# Side-chain replacements in a minibinder against a bacterial DUF3168 protein

Target, a bacterial DUF3168 domain-containing protein (possibly a single domain of it): MPAPNLAELYQTLRTAILGNAGVVALLSSNTAVYQEVSAVVRIEPPAVFLRIVAENAQTQITALGKWRPALRLTIVAQSADRCRAIEAALQAVLDIPRTVGSPLTGATLRIESLEQVDAIEGGSFLSADQSTVTTLETIWNCSVRAV

Starting design, a 72-residue minibinder with four helices: QIHYGLLIMVQRARGAGVTPEEFARIDALFDRRPEIYAEFLRRFRRPSDSEEAERRQARRALRFARRELRRQ

Predicted complex (target, then binder):
């Protein structure tokens, strides 16, 4: 059983988010979606950080050629209200009901469903230049099938 | 602009008592001393499958940052 292609899943999700004009209008740039562990870069908020949590994917792949990773999309912005606006824009792009064909495919995978299940407010902080930085961590369940 | 690694560690540690002002001082320290930021990132390990282990690691990284700030 081949291992899940996490780099492809990340790029499929990143492409979908950055392909949406409503989301990009709320971000600092048309590239402002990053991997959560890419920690060497100074960033300009607003931005989104994406982590794929894949703890049990192998068991589900073995059974049906599917796996169910969890996703963390951490929103970083100048205020809680801005974080919630970005959250709503992400919901408009990423909520994929199981009963609708998915537009989110990669070369070897298809995202069949994507549903937000939680949001955790991270608080507000000051950057070195005294500007406010606020975070919102959104948690999503994802169903992915090999194609 | 902010130092992404600092923000992620604070979130993983669920704040760990870091005030907005302390965050700004550490962020400014990392601007002045990028080698300290490099060391701070080295204390950041790849996430494990355990949220508890990630939180402990983030708290250790933040203790390092606080110690370096006191030395200034």
């Amino acid at each position: 059983m081949p291992a899940p292609n996490l780099a492809e899943l990340y790029q499929t999700l990143r492409t979908a988010i950055l392909g949406n004009a409503g989301v990009v209008a709320l971000l600092s740039s048309n590239t402002a979606v990053y991997q959560e562990v890419s920690a060497v870069v100074r960033i300009e908020p607003p931005a989104v950080f994406l982590r794929i949590v894949a703890e049990n994917a192998q068991t589900q792949i073995t059974a049906l050629g599917k796996w169910r990773p969890a996703l963390r999309l951490t929103i970083v912005a100048q205020s809680a209200d801005r974080c919630r606006a970005i959250e709503a824009a992400l919901q408009a792009v990423l909520d994929i009901p199981r009963t609708v064909g998915s537009p989110l495919t990669g070369a070897t995978l298809r995202i069949e469903s994507l549903e937000q299940v939680d949001a955790i407010e991270g608080g507000s902080f000051l950057s070195a230049d005294q500007s406010t930085v606020t975070t919102l961590e959104t948690i999503w369940n994802c169903s992915v099938r090999a194609v | 602009q902010i130092h992404y690694g600092l923000l992620i560690m604070v979130q993983r540690a669920r704040g760990a008592g870091v005030t907005p002002e302390e965050f700004a001082r550490i962020d400014a320290l990392f601007d002045r001393r990028p080698e300290i930021y490099a060391e701070f990132l080295r204390r950041f390990r790849r996430p494990s499958d355990s949220e508890e282990a990630e939180r402990r690691q983030a708290r250790r990284a933040l203790r390092f940052a606080r110690r370096e700030l006191r030395r200034q």

The target site is a set of strands bearing nonpolar residues (F49, V76, F125, L126, V133) and charged ones (R51, R72, E137). Beside them lie loops containing E36, V40 to P45, and A128. All structures and binding effects described here are computed, not measured.

Each variant is made from the template, the best design so far, and takes its place only if predicted to bind better. Residues belong to the binder unless marked as the target's.

## E51N

E51, in helix 4, only grazes target R72. In a word, the predicted effect of E51N is neutral. N51 hydrogen-bonds to target R72, and R14 gains a salt bridge with target E137, without evident benefit.

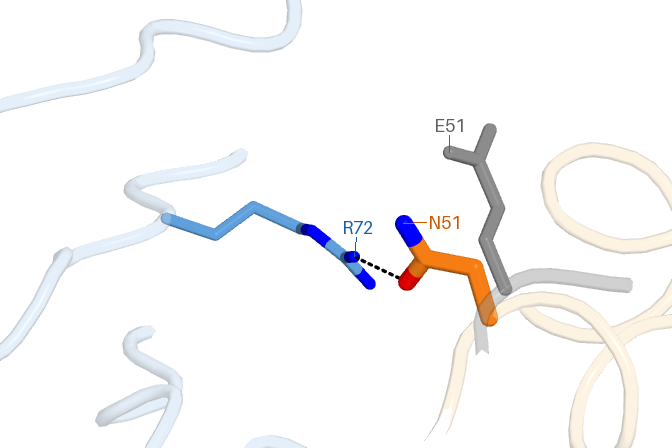
E51N beside target R72, with the old side chain gray, the new one orange and target residues blue. Here and below, any dashes link polar atoms that lie close in one sampled model; some don't hold up in repeat predictions, and the text doesn't count them.

## Q1M and F23M

Q1 lies against target I43 and E44, and F23, in helix 2, against target F125 and L126. The expected effect on affinity is beneficial, and this variant becomes the template. M1 keeps the backbone hydrogen bond to target E44 and also reaches target R42, while M23 retains only target F125. Flexible methionines may fit these surfaces better, but their contributions cannot be separated.

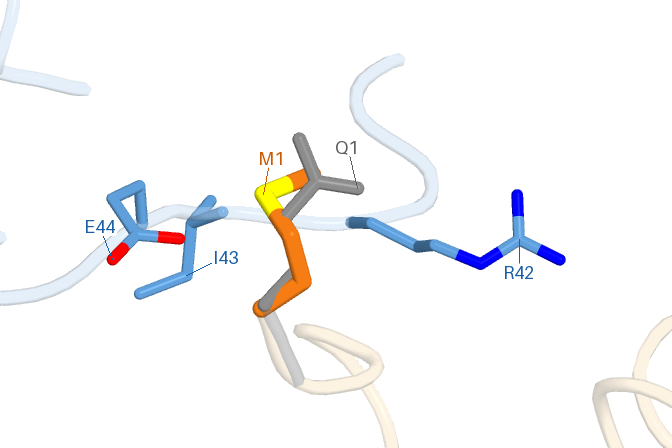
Q1M with target R42, I43 and E44.

## Y4R and D27Y

Y4, in helix 1, contacts target E36, S38 and F49 and hydrogen-bonds to the backbone of target Q35, E36 and V41. D27, in helix 2, bonds to the backbone of target A128. With both replacements, predicted affinity falls sharply. No reliable complex emerges. A charge near target F49 or a bulky ring at target A128 could be responsible.

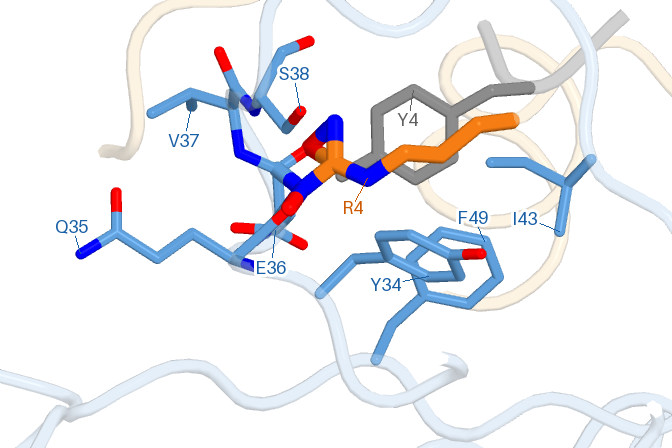
Y4R with target Y34 to S38, I43 and F49.

## Y37F

Y37, in helix 3, rests on target V41. With Y37F, the binder is modelled to hold the target more loosely. F37 shifts to target V40, and M1 loses its backbone bond to target E44. The missing hydroxyl had no steady bond to the target in this template, so its effect may be indirect.

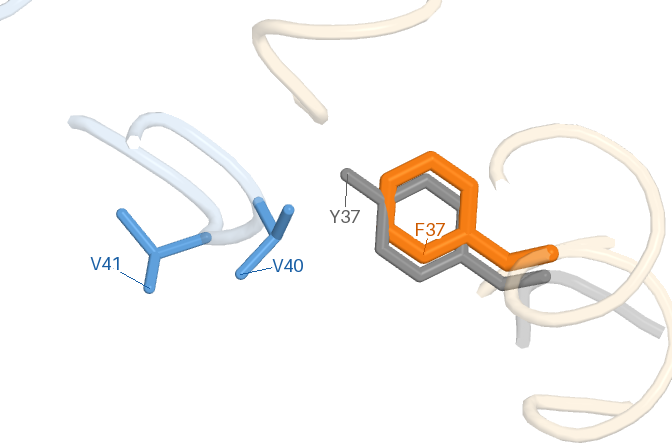
Y37F with target V40 and V41.

## R14E and A24T

R14, in the loop after helix 1, touches target I120 and pairs with target E137, though it is also near target R72. A24, in helix 2, meets target L126 through packing and a backbone hydrogen bond. This variant is predicted to be a much weaker binder than the template. It has no dependable placement on the target. E14 may repel target E137, or branched T24 may crowd the backbone contact.

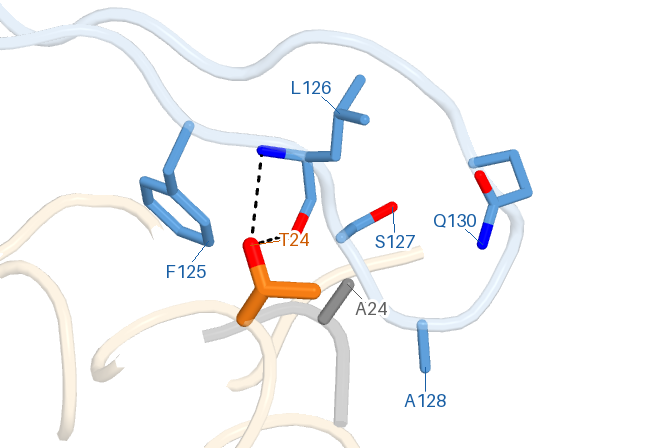
A24T with target F125 to A128 and Q130.

## I8N

I8, in helix 1, lies against target E36 and F49. The prediction for I8N is best summed up as neutral. N8 only brushes target E36, while Y37 gains a bond to the backbone of target A39. The isoleucine contacts appear dispensable in this template, or are offset by such adjustments.

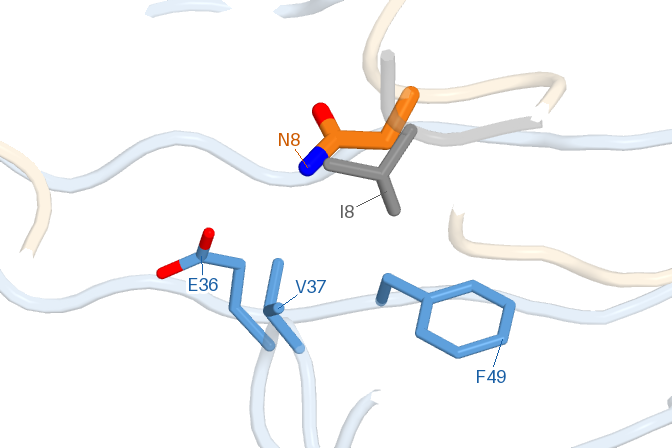
I8N with target E36, V37 and F49.

## E21M and E51K

E21, in helix 2, skims target L126, and E51 forms a salt bridge with target R72 in this template. The computed effect on affinity is detrimental. Neither new side chain makes much contact. Since E51N was tolerated, added positive charge near target R72 is a likelier cause than loss of the acid, although E21M may contribute.

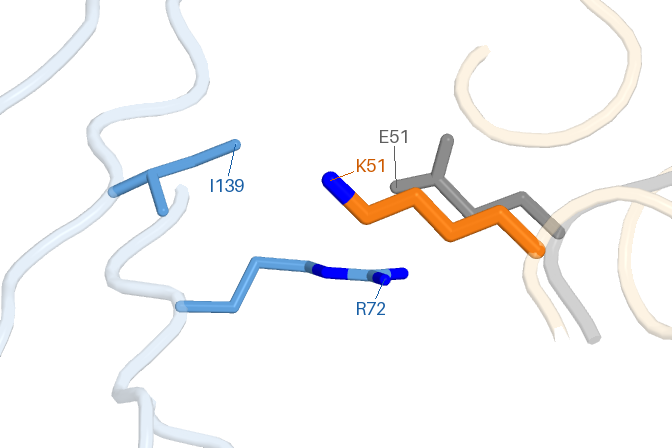
E51K with target R72 and I139.

## M1Y

M1 lies along target R42, I43 and E44. When tyrosine takes its place, predicted affinity falls. Y1 forms backbone hydrogen bonds with target R42, S127 and D129 but packs only against target E44, and Y4 loses its backbone pairing with target V41. The rigid ring probably disturbs the alignment of the N-terminus with the target loop.

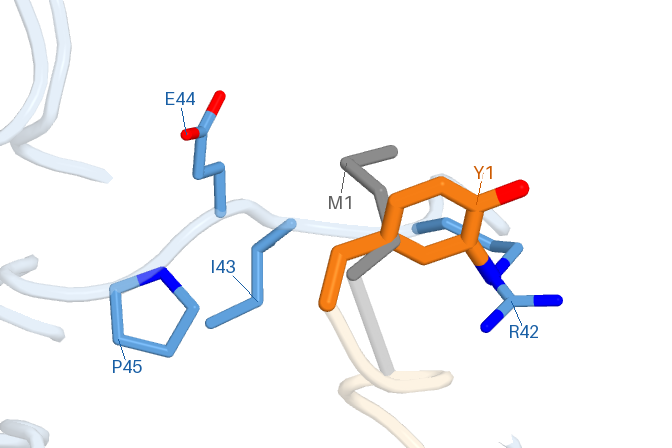
M1Y with target R42 to P45.

## Y4A

The ring of Y4 contacts target E36, S38 and F49, with hydrogen bonds to the backbone of target Q35 and E36. With Y4A, the binder is modelled to grip the target more tightly, and this variant becomes the template. A4 keeps only the backbone pairing with target V41 and the contact with target F49. Despite its many contacts, tyrosine may have been too large for helix 1 to seat comfortably.

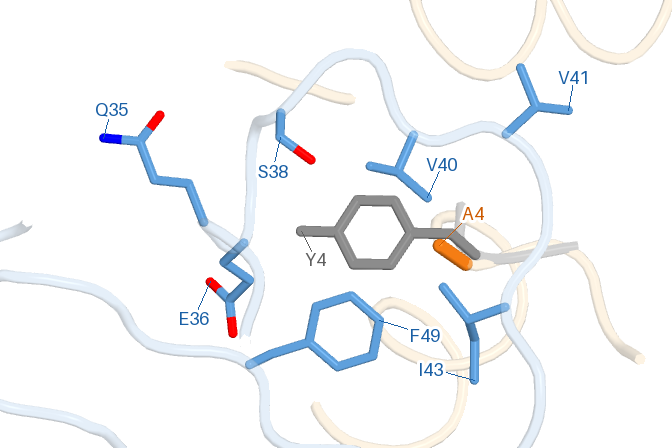
Y4A with target Q35, E36, S38, V40, V41, I43 and F49.

## I2A and A28L

I2 contacts target I43 and S127 and pairs with the backbone of target I43. A28, in helix 2, scarcely reaches target A128. Relative to the template, this variant is the weaker predicted binder. A2 keeps only the backbone bond, while L28 now rests on target A128. Lost packing at position 2 is a plausible cause, though it is not tested alone.

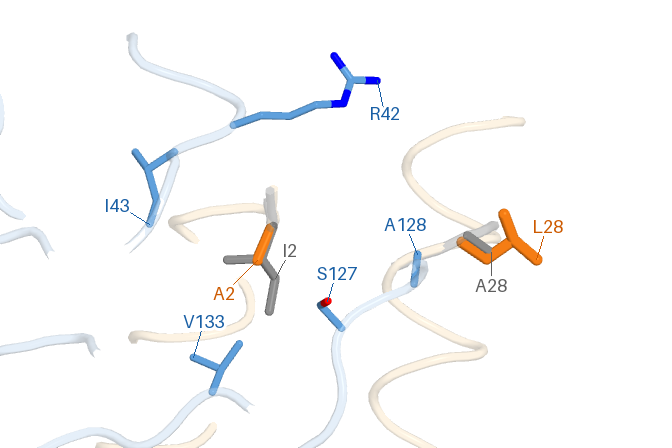
I2A and A28L with target R42, I43, S127, A128 and V133.

## M1Q and R45G

M1 contacts target R42 to E44, whereas R45, in the loop before helix 4, has no lasting target contact. In a word, the modelled result is neutral. Q1 covers the same residues as methionine, and G45 stays clear of the target. Either both replacements matter little or their effects cancel.

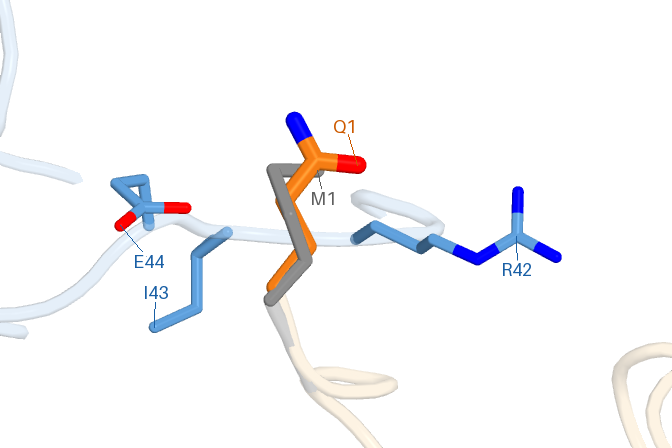
M1Q with target R42, I43 and E44.

## R45G and L62I

Neither R45 nor L62, in helix 4, touches the target consistently. The predicted effect on affinity is beneficial, and this variant becomes the template. G45 and I62 also stay off the interface, but A4 gains contact with target I43, V18 with target F125, and Q11 a hydrogen bond to target E137. A subtle adjustment of the binder's fold could underlie this; the direct contacts credit neither replacement.

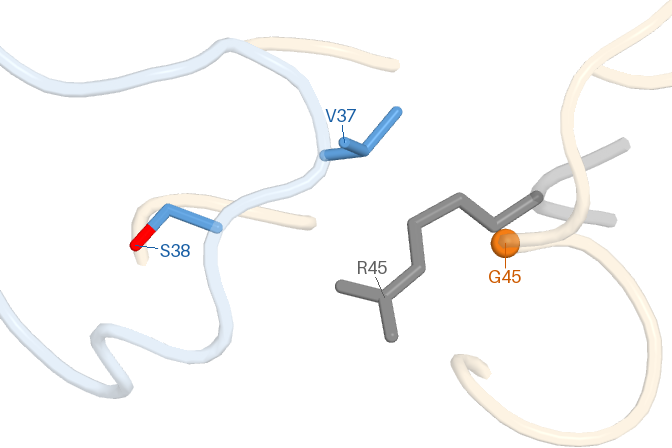
R45G with target V37 and S38.

## V10L and V18F

V10, in helix 1, and V18, in the following loop, both rest on target F125. When both are enlarged, computed affinity falls. L10 keeps its contact, F18 does not, and Q11 loses its bond to target E137. The space around target F125 may be too tight for the larger pair.

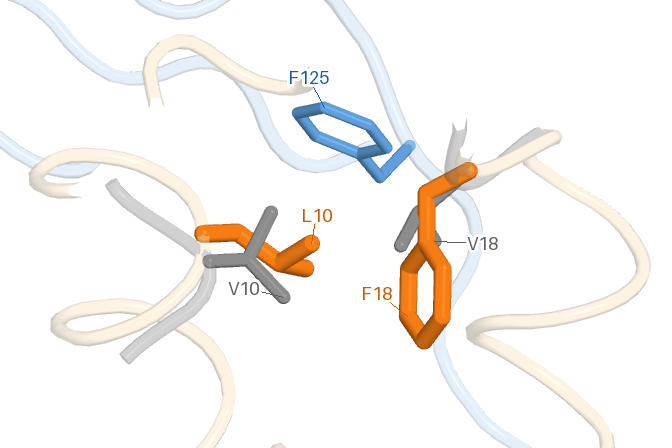
V10L and V18F with target F125.

## D27I and D49Y

D27 hydrogen-bonds to the backbone of target A128, and D49, in the loop before helix 4, grazes target E55. With these replacements, the binder is expected to hold the target far more loosely. I27 still touches target A128 but cannot make the bond, Y49 remains peripheral, and Q11 switches from target E137 to the backbone of target I120 and G122. Losing the D27 bond is the likelier cause and would also fit the variant containing D27Y, though neither isolates it.

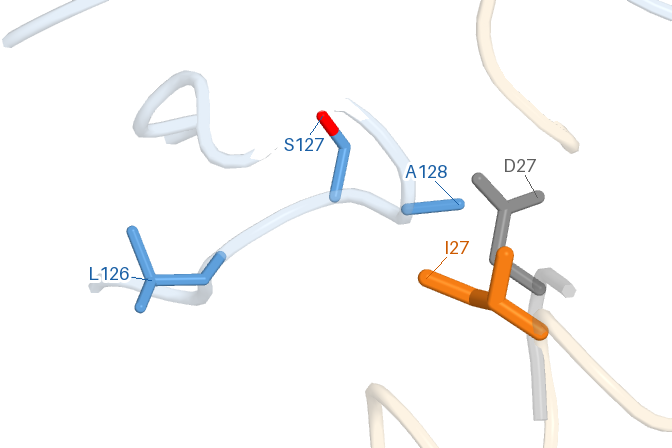
D27I with target L126, S127 and A128.

## L7Q and A28D

L7, in helix 1, sits on target V76 and V133, while A28 makes marginal contact with target A128. This variant is predicted to be a weaker binder than its template. Q7 leaves target V76 and bonds to the backbone of target G123, D28 stays marginal, and R12 loses its salt bridge with target E36. A polar amide probably suits this nonpolar patch poorly, although A28D may share responsibility.

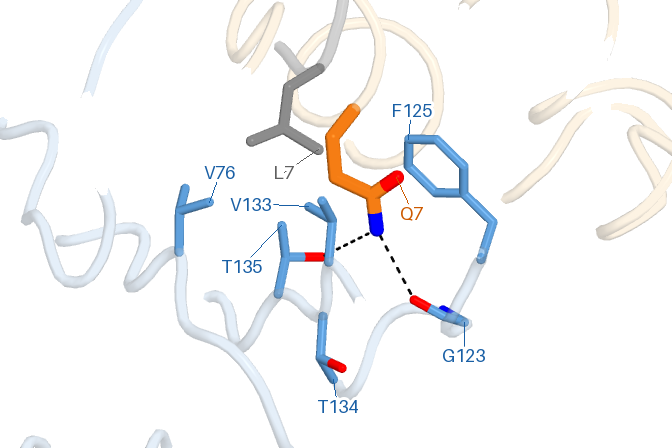
L7Q with target V76, G123, F125 and V133 to T135.

## E51L

In the current template, E51 only brushes target R72. The predicted outcome of E51L is, in short, neutral. L51 makes a backbone hydrogen bond with target E55. As with E51N, the acid appears unnecessary at this edge of the interface.

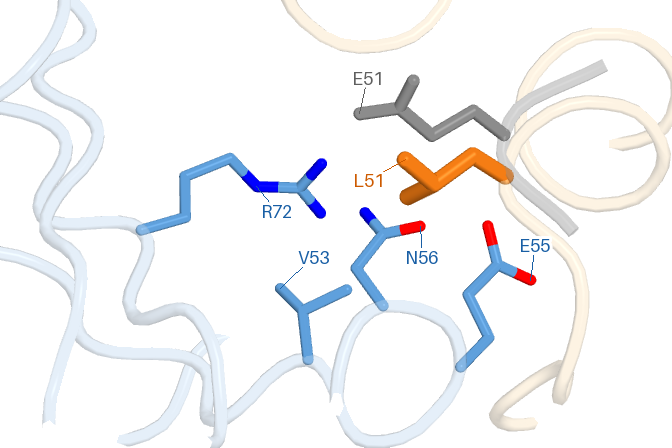
E51L with target V53, E55, N56 and R72.

## H3Y and M23Q

H3 lies against target R42, and M23 against target F125. The expected effect on affinity is strongly detrimental. No convincing bound arrangement is obtained. Position 23 is nonpolar in every template, so a polar residue against target F125 is suspect, but the larger Y3 could also be at fault.

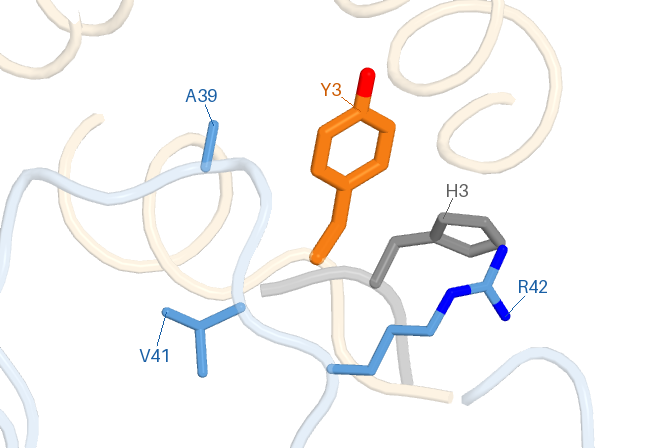
H3Y with target A39, V41 and R42.

## V18A and E51V

V18 contacts target F125, and E51 is at the fringe of target R72. With both replaced, predicted affinity falls. A18 no longer reaches target F125, V51 remains at the fringe, and A4 loses target I43. Because position 51 tolerates asparagine and leucine, the shorter side chain at 18 is the likelier cause, though valine may also weaken helix 4.

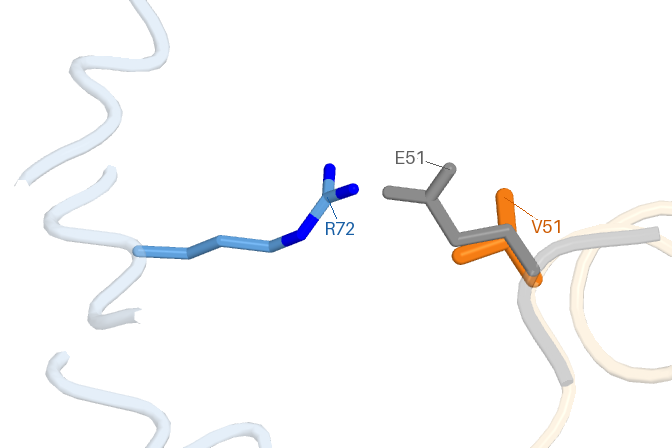
E51V with target R72.

## M1Q and A4Y

M1 lies along target R42 to E44, and A4 contacts target I43 and F49 while pairing with the backbone of target V41. With the starting residues restored, the binder is modelled to attach far more loosely. Q1 bonds to target R42 and Y4 to the backbone of target E36 and S38, but the pairing with target V41 and the R14 salt bridge with target E137 disappear. Together with the gain from Y4A alone, this suggests that bulk at position 4 is the main liability.

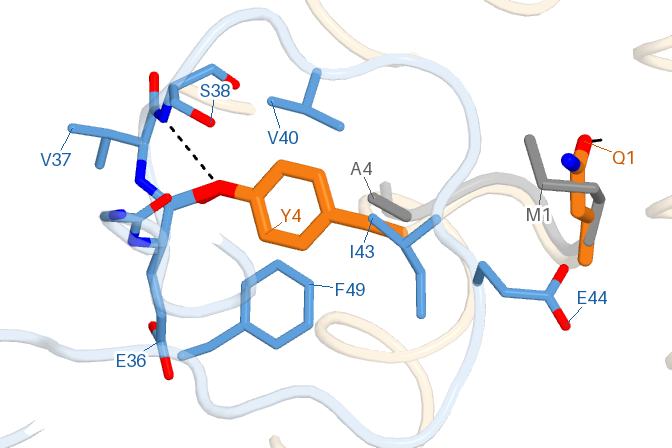
M1Q and A4Y with target Q35 to S38, V40, I43, E44 and F49.

## Final design

The best design carries Q1M, Y4A, F23M, R45G and L62I. It is predicted to bind far better than the starting design, and its interface is modelled with confidence.

Final sequence: MIHAGLLIMVQRARGAGVTPEEMARIDALFDRRPEIYAEFLRRFGRPSDSEEAERRQARRAIRFARRELRRQ

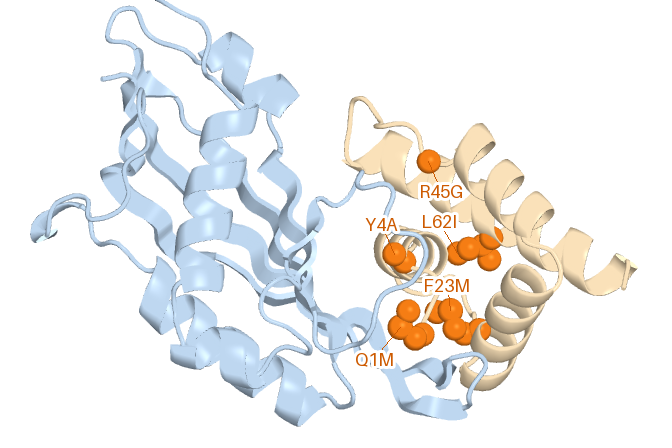
The final complex, with the target pale blue, the binder pale orange and side chains that differ from the start as orange spheres.

## What the target wants from a binder

The predictions favor an N-terminus that follows the target's V41 to E44 loop through backbone hydrogen bonds at positions 1, 2 and 4. Position 1 suits a flexible side chain, and position 4 suits alanine better than tyrosine, the clearest case of extra contacts failing to help.

They also favor nonpolar packing, with I2 on target I43, L7 on target V76 and V133, and V10, V18 and M23 around target F125. P20 and A24 meet the backbone of target L126. The polar contacts to preserve are Q11 and R14 with target E137, and D27 with the backbone of target A128. These assignments are less certain, resting on modelled contacts and paired replacements. Positions 8 and 51 tolerate some change, and residues off the interface can still matter.

The predictions argue against tyrosine at 1 or 4 and against removing the Y37 hydroxyl. More tentatively, they disfavor polar residues at 7 or 23, resizing V18, an acid at 14, losing the aspartate at 27, and added positive charge beside target R72.